The target is an EthD domain-containing protein from Sphingopyxis macrogoltabida. Its site pairs a helix, bearing valine, isoleucine and methionine among charged residues, with an exposed strand and the arginine-bearing loop between them.

Target sequence: MPNERGTVVIVSKLIVLSNPVEGKEDEFNKWYDQQHVPDIMRVPGVVGAQRFRGGAGTKSGVGSFRYLAIFDIESPEPGLVVDEIMRRSGTDEMPRSDAISSTRFAMLYEPIGNRLEKA

Starting 90-residue minibinder: MLGPYRIEEESDRKGSLRILVTYTDPDDGSSAKAYVDFDPDGELVSIIQSNLDGASFIDTFGEDLDLDNLDLDPIARELVEIALERFRSR

Modelled complex:
Amino acid sequence: MPNERGTVVIVSKLIVLSNPVEGKEDEFNKWYDQQHVPDIMRVPGVVGAQRFRGGAGTKSGVGSFRYLAIFDIESPEPGLVVDEIMRRSGTDEMPRSDAISSTRFAMLYEPIGNRLEKA
Amino acid sequence: MLGPYRIEEESDRKGSLRILVTYTDPDDGSSAKAYVDFDPDGELVSIIQSNLDGASFIDTFGEDLDLDNLDLDPIARELVEIALERFRSR
């Protein structure tokens, strides 16, 4: 975990919440998997990605999101990685799909404490 | 109330415009940003905004984007209004 070059490497998580447009969930997932994740993974400092869907009964709407994406960020300044994702969003480097609902939220979390694994 | 802002513009070949407004806190160097996008017809189509902590952003986009319906904190709203004023004065 500690970097080998004398700089502390922060392993952070970018949590992204979003919804498909009603009736376009298959197109949303295709775009997300085939276009959006690769575009974000090209941003320097993004080192991993995993997508999740809410369980049965989760629905889209105000304050509710059916889809979660978690991006792993390794950077001494993870805020700058998020800044670059912001800058690219909506450009040719990171185009949007008509299938994503009009609002999404992204939140950066830094680790506190050690990762624990069951022995 | 907020201090000096940095305003940047970027346009593409098709006539779309992005206005970036950045506020930087003079005490600790943290910043908040808003990217405000207009299509070639001058219609507002996207707002991406962050808080001073720089750790979070909200991306809102699509046709009929309505600022009155957005839940923007005061800093984010001020940055967006600055971008709108810059656009109107072009």

The complexes described here are models, and every binding outcome is a prediction drawn from them, not a measurement. The binder's fifth strand runs along target residues S102 to L108, while its neighboring strands face the target's M86 and R87. Below, residues numbered 61 or lower are the binder's, and higher numbers are the target's. Each candidate is made from and compared with the working design, the best so far.

The first candidate carries Y35P and F57R. Y35 rests on M86 and R87, and F57 nestles among V82, I85, M86 and A106. It seems that these edits are highly unfavorable to predicted binding, and they are dropped. No reliable placement of the binder emerges. Proline probably disturbs the third strand, while arginine brings charge into a nonpolar patch.

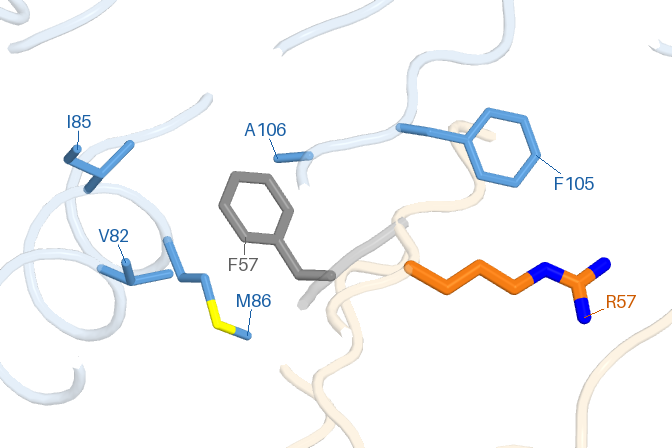
F57R is overlaid on the earlier pose beside V82, I85, M86, F105 and A106, with the old side chain gray, the new one orange and target residues blue. Here and below, any dashes link polar atoms that lie close in one sampled model; the text counts only contacts that most of the models share.

Next come K33E, S50K and F57L. K33 forms a salt bridge with D83, S50 touches M86, and F57 fills the nonpolar patch. In their presence, predicted binding appears diminished, so the working design stands. K50 takes over the bridge, but E33 sets a negative charge near D83 and L57 falls short of I85. Repulsion and looser packing may both contribute.

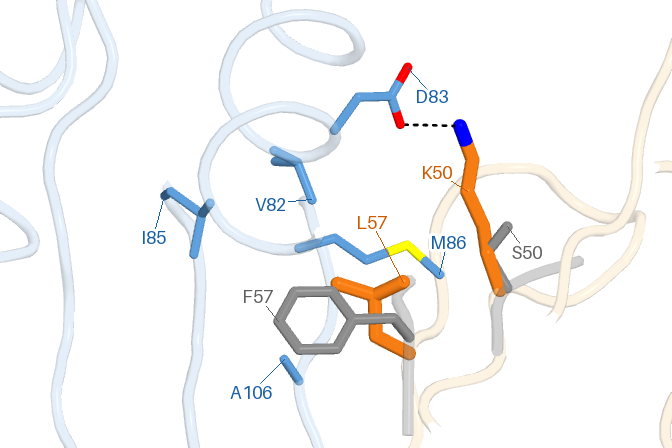
F57L and S50K are shown with V82, D83, I85, M86 and A106.

I48L and D59E alter the fourth and fifth strands. I48 contacts M86 and S89, while D59 hydrogen-bonds to S89 and pairs with R96 and R104. The variant is predicted to preserve affinity and is not adopted. L48 retains M86, E59 keeps the polar partners, and D37 gains a bridge to R96. Both edits conserve side-chain character, which likely explains the tolerance.

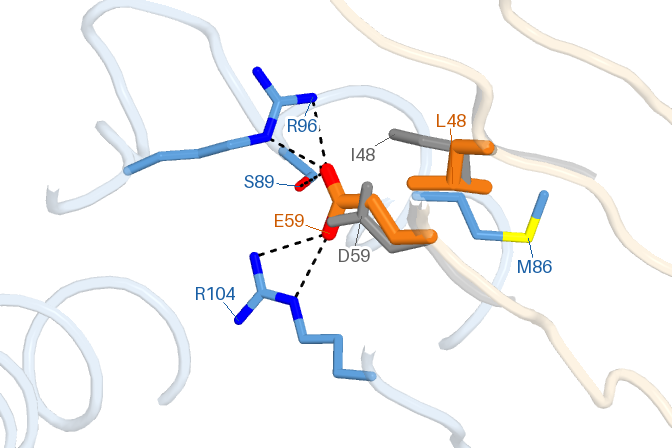
D59E and I48L are shown with M86, S89, R96 and R104.

D59E returns with I58T and F61Q. D59 lies between the arginines, I58 against F105, and F61 over R96 and I100 to S102. The combination seems favorable to modelled binding and becomes the working design. T58 and E59 keep their predecessors' partners, Q61 hydrogen-bonds to the S97 backbone, T60 bonds to T103, and D37 again bridges to R96. Polar groups may suit this loop, though no edit is isolated.

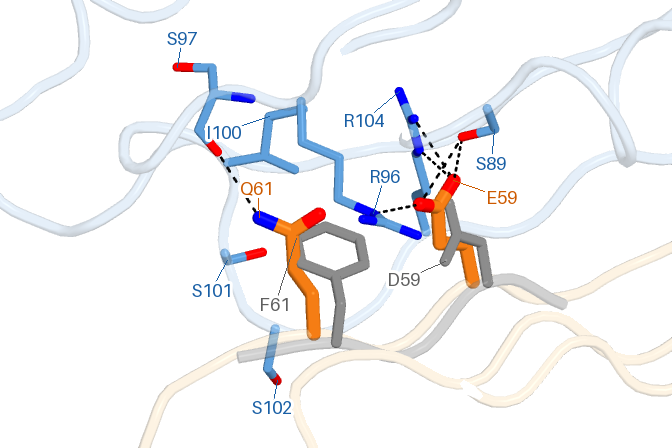
D59E and F61Q are shown with S89, R96, S97, I100, S101, S102 and R104.

The following candidate combines T22I and A55D. T22, in the second strand, has no lasting target contact, and the loop residue A55 shares a backbone hydrogen bond with L108. With these edits, predicted binding appears enhanced, and both are kept. I22 remains clear of the target and D55 holds the same bond, so the contacts do not explain the gain.

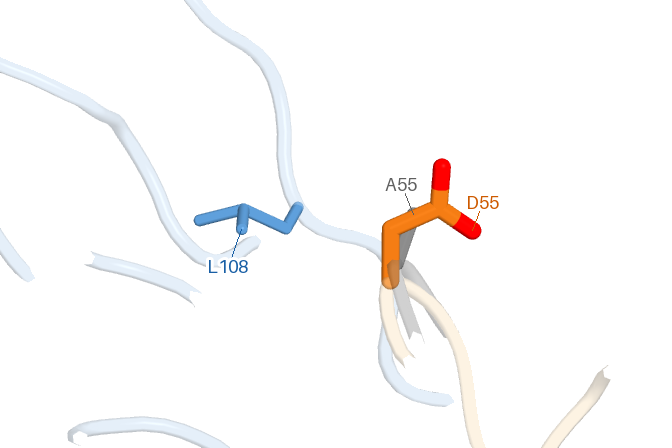
A55D is shown beside L108.

D37E, I48E and D55S change, respectively, the partners of R96, M86 and the L108 backbone. This variant is predicted to lower affinity sharply and is set aside. All those contacts persist, and Q61 adds a hydrogen bond to R96. One possible cost is the charge of E48 against the nonpolar M86.

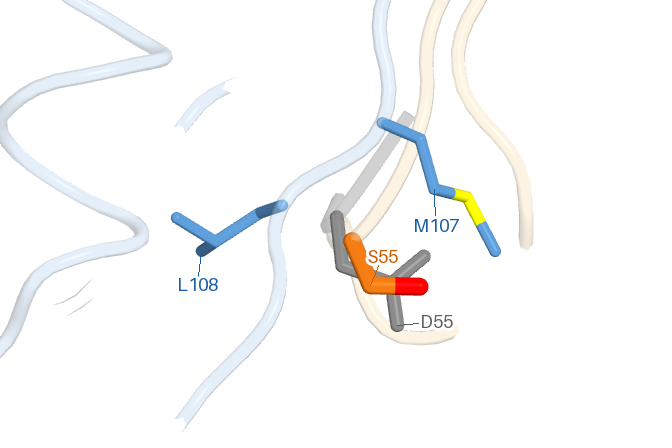
D55S is shown with M107 and L108.

S46A and Q49V both lie in the fourth strand, where S46 hydrogen-bonds to R96 and Q49 grazes M86. The pair seems favorable to predicted binding and enters the working design. A46 rests against R96, V49 remains peripheral, and F57 picks up contact with I85. Snugger packing or valine's preference for strands could be responsible.

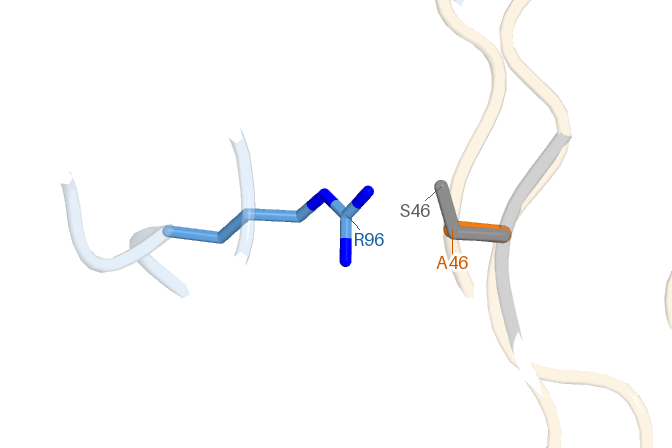
S46A is shown beside R96.

D37N, I48K and D55K replace the residues that bridge to R96, cover M86 and meet L108. In their presence, modelled binding appears greatly diminished, and none is retained. K48 bonds to the backbone of M86 and S89, but the bridge from position 37 disappears and R18 loses its bond to S89. Every edit makes the binder more positive, probably a poor match for an arginine-rich site.

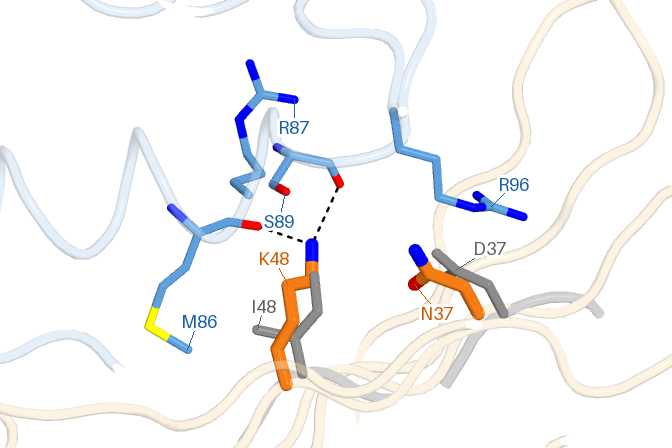
I48K and D37N are shown with M86, R87, S89 and R96.

Another candidate carries R18I, F57L and E59I. R18, in the second strand, hydrogen-bonds to the backbone of R87 and S89, F57 occupies the nonpolar patch, and E59 engages S89, R96 and R104. The variant is predicted to be strongly affinity-lowering and is discarded. The isoleucines cannot make those side-chain bonds, and L57 misses V82 and I85. New salt bridges from E10 to R87 and K14 to D92 apparently cannot compensate.

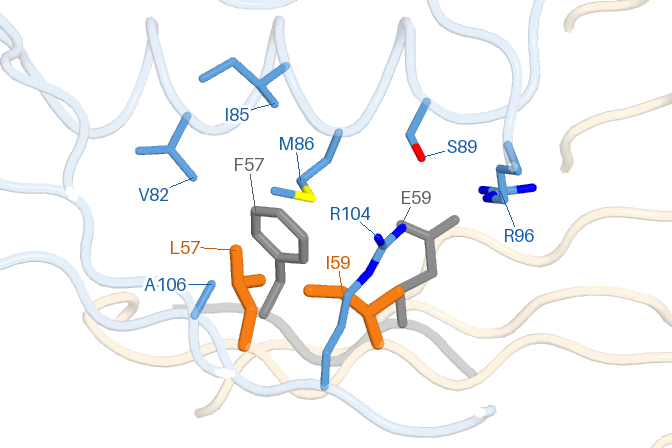
F57L and E59I are shown with V82, I85, M86, S89, R96, R104 and A106.

R18F and Y35L alter the residues that bond to the backbone near the helix end and lie across M86 and R87. They seem very unfavorable to predicted binding, leaving the working design unchanged. F18 settles against G90 and T91, and L35 reaches only M86. Nonpolar contact is probably a poor substitute for arginine's hydrogen bonds.

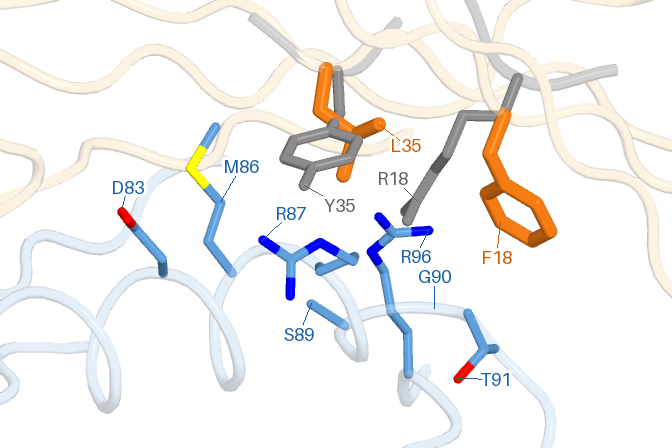
R18F and Y35L are shown with D83, M86, R87, S89, G90, T91 and R96.

R18E is paired with D55M. Besides its bonds to the target backbone, R18 sits near the like-charged R96, while D55 leans on L108. With this pair, computed binding appears much weaker, and it is rejected. E18 only brushes M86 and R87, and M55 keeps just the backbone bond. Glutamate removes the like charge but cannot donate hydrogen bonds to carbonyls, which may matter more.

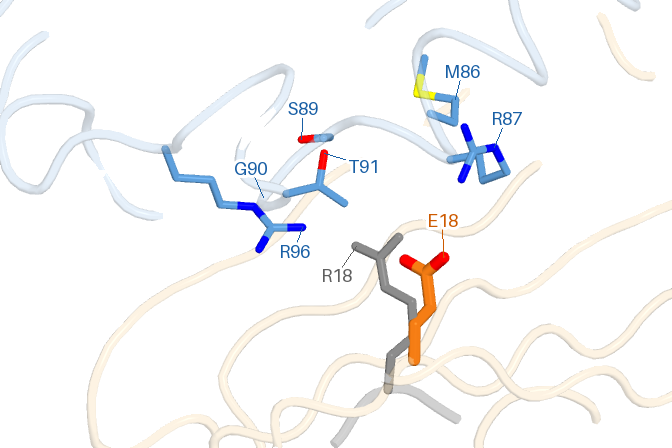
R18E is shown with M86, R87, S89, G90, T91 and R96.

A46D, F57W and Q61Y each enlarge a side chain. A46 and Q61 touch R96, Q61 also bonds to S97, and F57 sits in its patch. The variant is predicted to lower affinity greatly and goes no further. D46 bridges to R96 while D37 ceases to, W57 loses I85, and Y61 trades S97 for the backbone of I100 and S101. The added bulk may unsettle the fit.

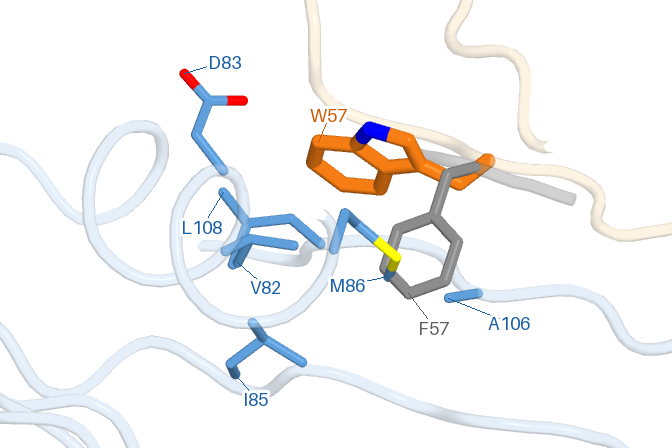
F57W is shown with V82, D83, I85, M86, A106 and L108.

D37T and A46L both concern R96, which pairs with D37 and rests on A46. They seem unfavorable to modelled binding and are not kept. L46 still touches the arginine, but T37 makes no persistent target contact. The missing salt bridge is a plausible cause, as is crowding by leucine.

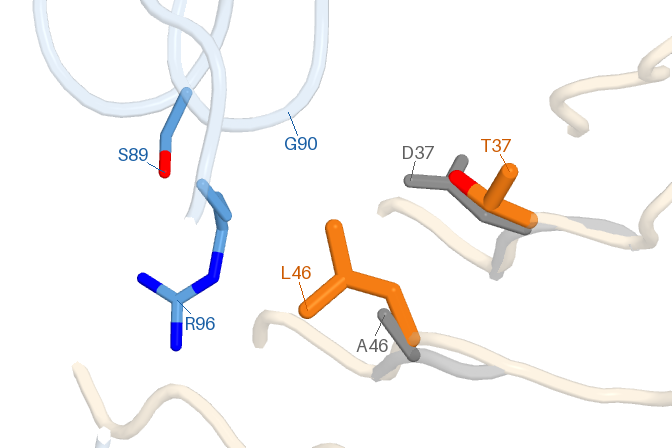
A46L and D37T are shown with S89, G90 and R96.

D55T and E59G replace the neighbor of L108 and the partner of S89, R96 and R104. In their presence, predicted binding appears severely diminished, so the working design remains. Both positions keep only their backbone bonds. Glycine removes the carboxylate between the arginines and tends to destabilize strands, making it the likelier cause.

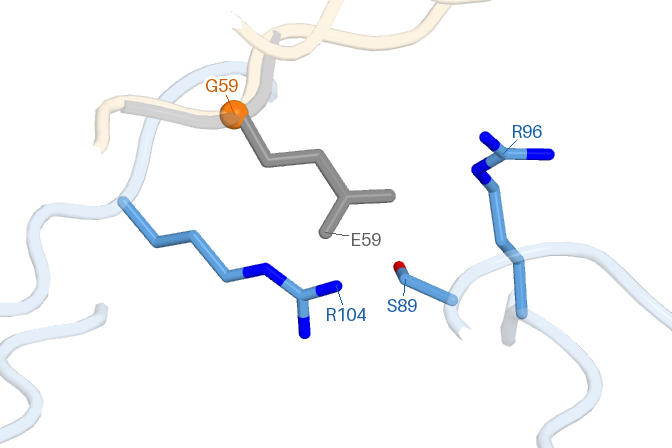
E59G is shown with S89, R96 and R104.

G54T, D55G and T60Y follow. The loop residue G54 skims G79, V82 and D83, D55 bonds to L108, and T60 touches S102 and bonds to T103. This variant is predicted to be affinity-lowering and is passed over. T54 and G55 only graze the target, and Y60 lies on T103 without a hydrogen bond. The strand pairing may be fraying at the L108 end.

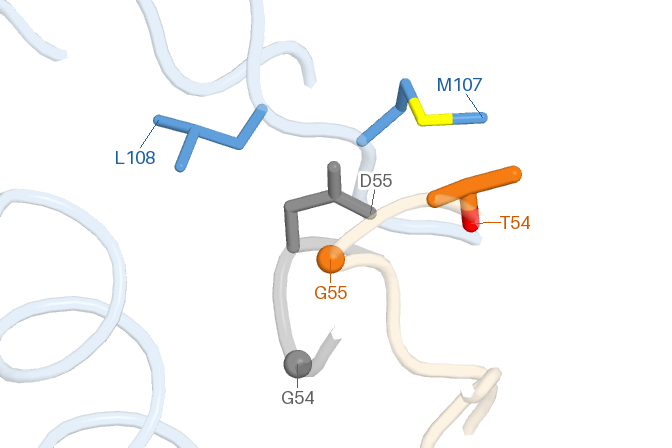
D55G and G54T are shown with M107 and L108.

A46T and E59D again change neighbors of R96, with A46 resting on it and E59 bridging to it. The edits seem unfavorable to predicted binding and are left behind. T46 hydrogen-bonds to R96 and D59 keeps its bridges, but D37 loses R96 and F57 loses I85. The new bond may hold the arginine in a less useful position.

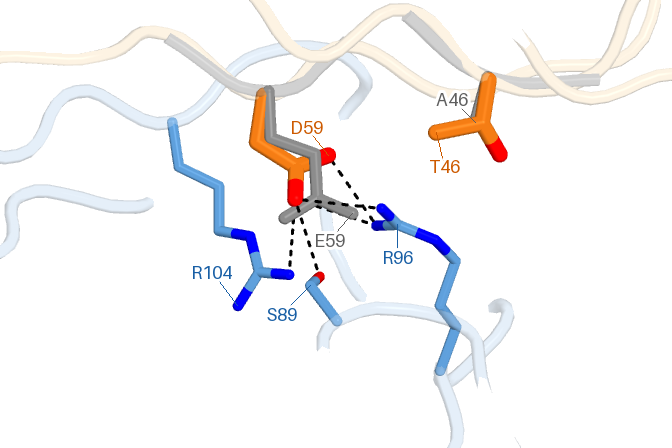
E59D and A46T are shown with S89, R96 and R104.

I48V and T60L modify the residue covering M86 and the one bonded to T103. With them, modelled binding appears diminished, and neither is adopted. V48 still meets M86 with a smaller side chain, while L60 merely leans on T103. As with T60Y, loss of the hydroxyl may be costly.

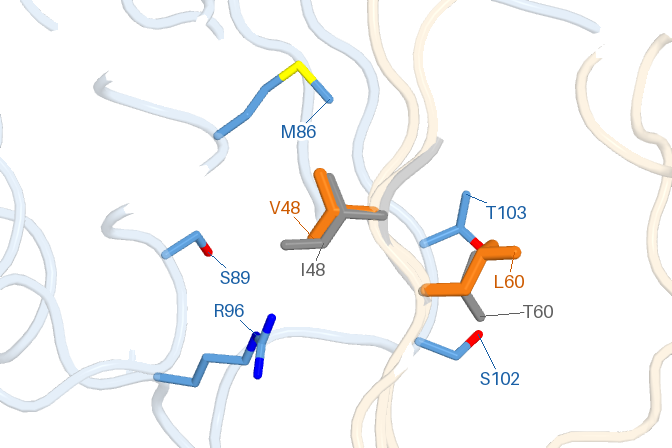
I48V and T60L are shown with M86, S89, R96, S102 and T103.

R18I and F57G remove the arginine bonded to the R87 and S89 backbone and the ring set among V82, I85, M86 and A106. The variant is predicted to lower affinity steeply and is dropped. I18 scarcely reaches R87 and T91, and G57 retains only its backbone bond to A106. Both ends of the helix contact probably lose their support.

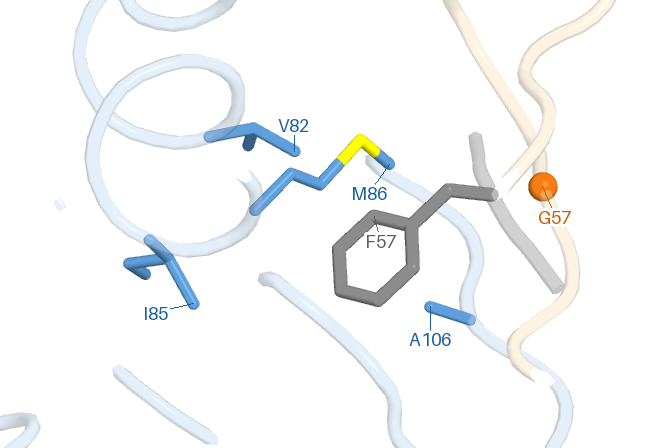
F57G is shown with V82, I85, M86 and A106.

The best design overall carries T22I, S46A, Q49V, A55D, I58T, D59E and F61Q. Its interface is modelled with confidence, and its predicted binding is far better than that of the start.

Final sequence: MLGPYRIEEESDRKGSLRILVIYTDPDDGSSAKAYVDFDPDGELVAIIVSNLDGDSFTETQGEDLDLDNLDLDPIARELVEIALERFRSR

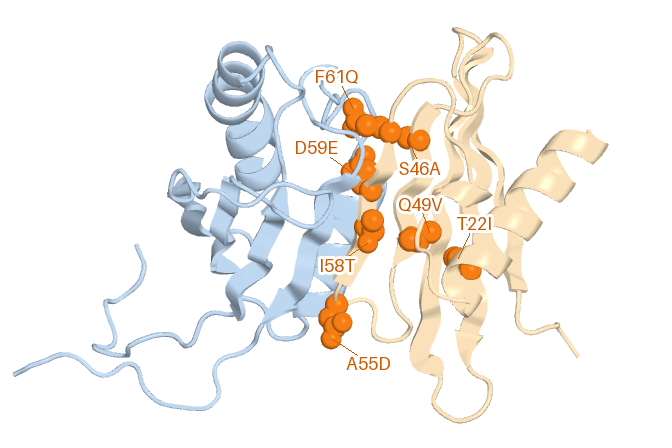
The final complex is shown with the target pale blue, the binder pale orange and side chains that differ from the start as orange spheres.

Because edits always came in groups, preferences at single positions are inferences. The predictions favor a binder edge that pairs with the target's exposed strand, through backbone bonds from positions 55, 57, 59 and 61 to L108, A106, R104 and S102. On that frame they favor phenylalanine at 57 for V82, I85, M86 and A106, with tyrosine at 35 and isoleucine or leucine at 48 over M86.

Around this nonpolar center, they favor arginine at 18 for the R87 and S89 backbone, lysine at 33 opposite D83, aspartate at 37 facing R96, and a carboxylate at 59 between R96 and R104. Small alanine at 46, aspartate at 55, threonine at 58 and 60, and glutamine at 61 complete the preferred surface. The changes to avoid are resizing the ring at 57, placing charge at 48 or 57, removing the hydrogen-bonding groups at 18, 59 or 60, and putting proline or glycine in the contacting strands.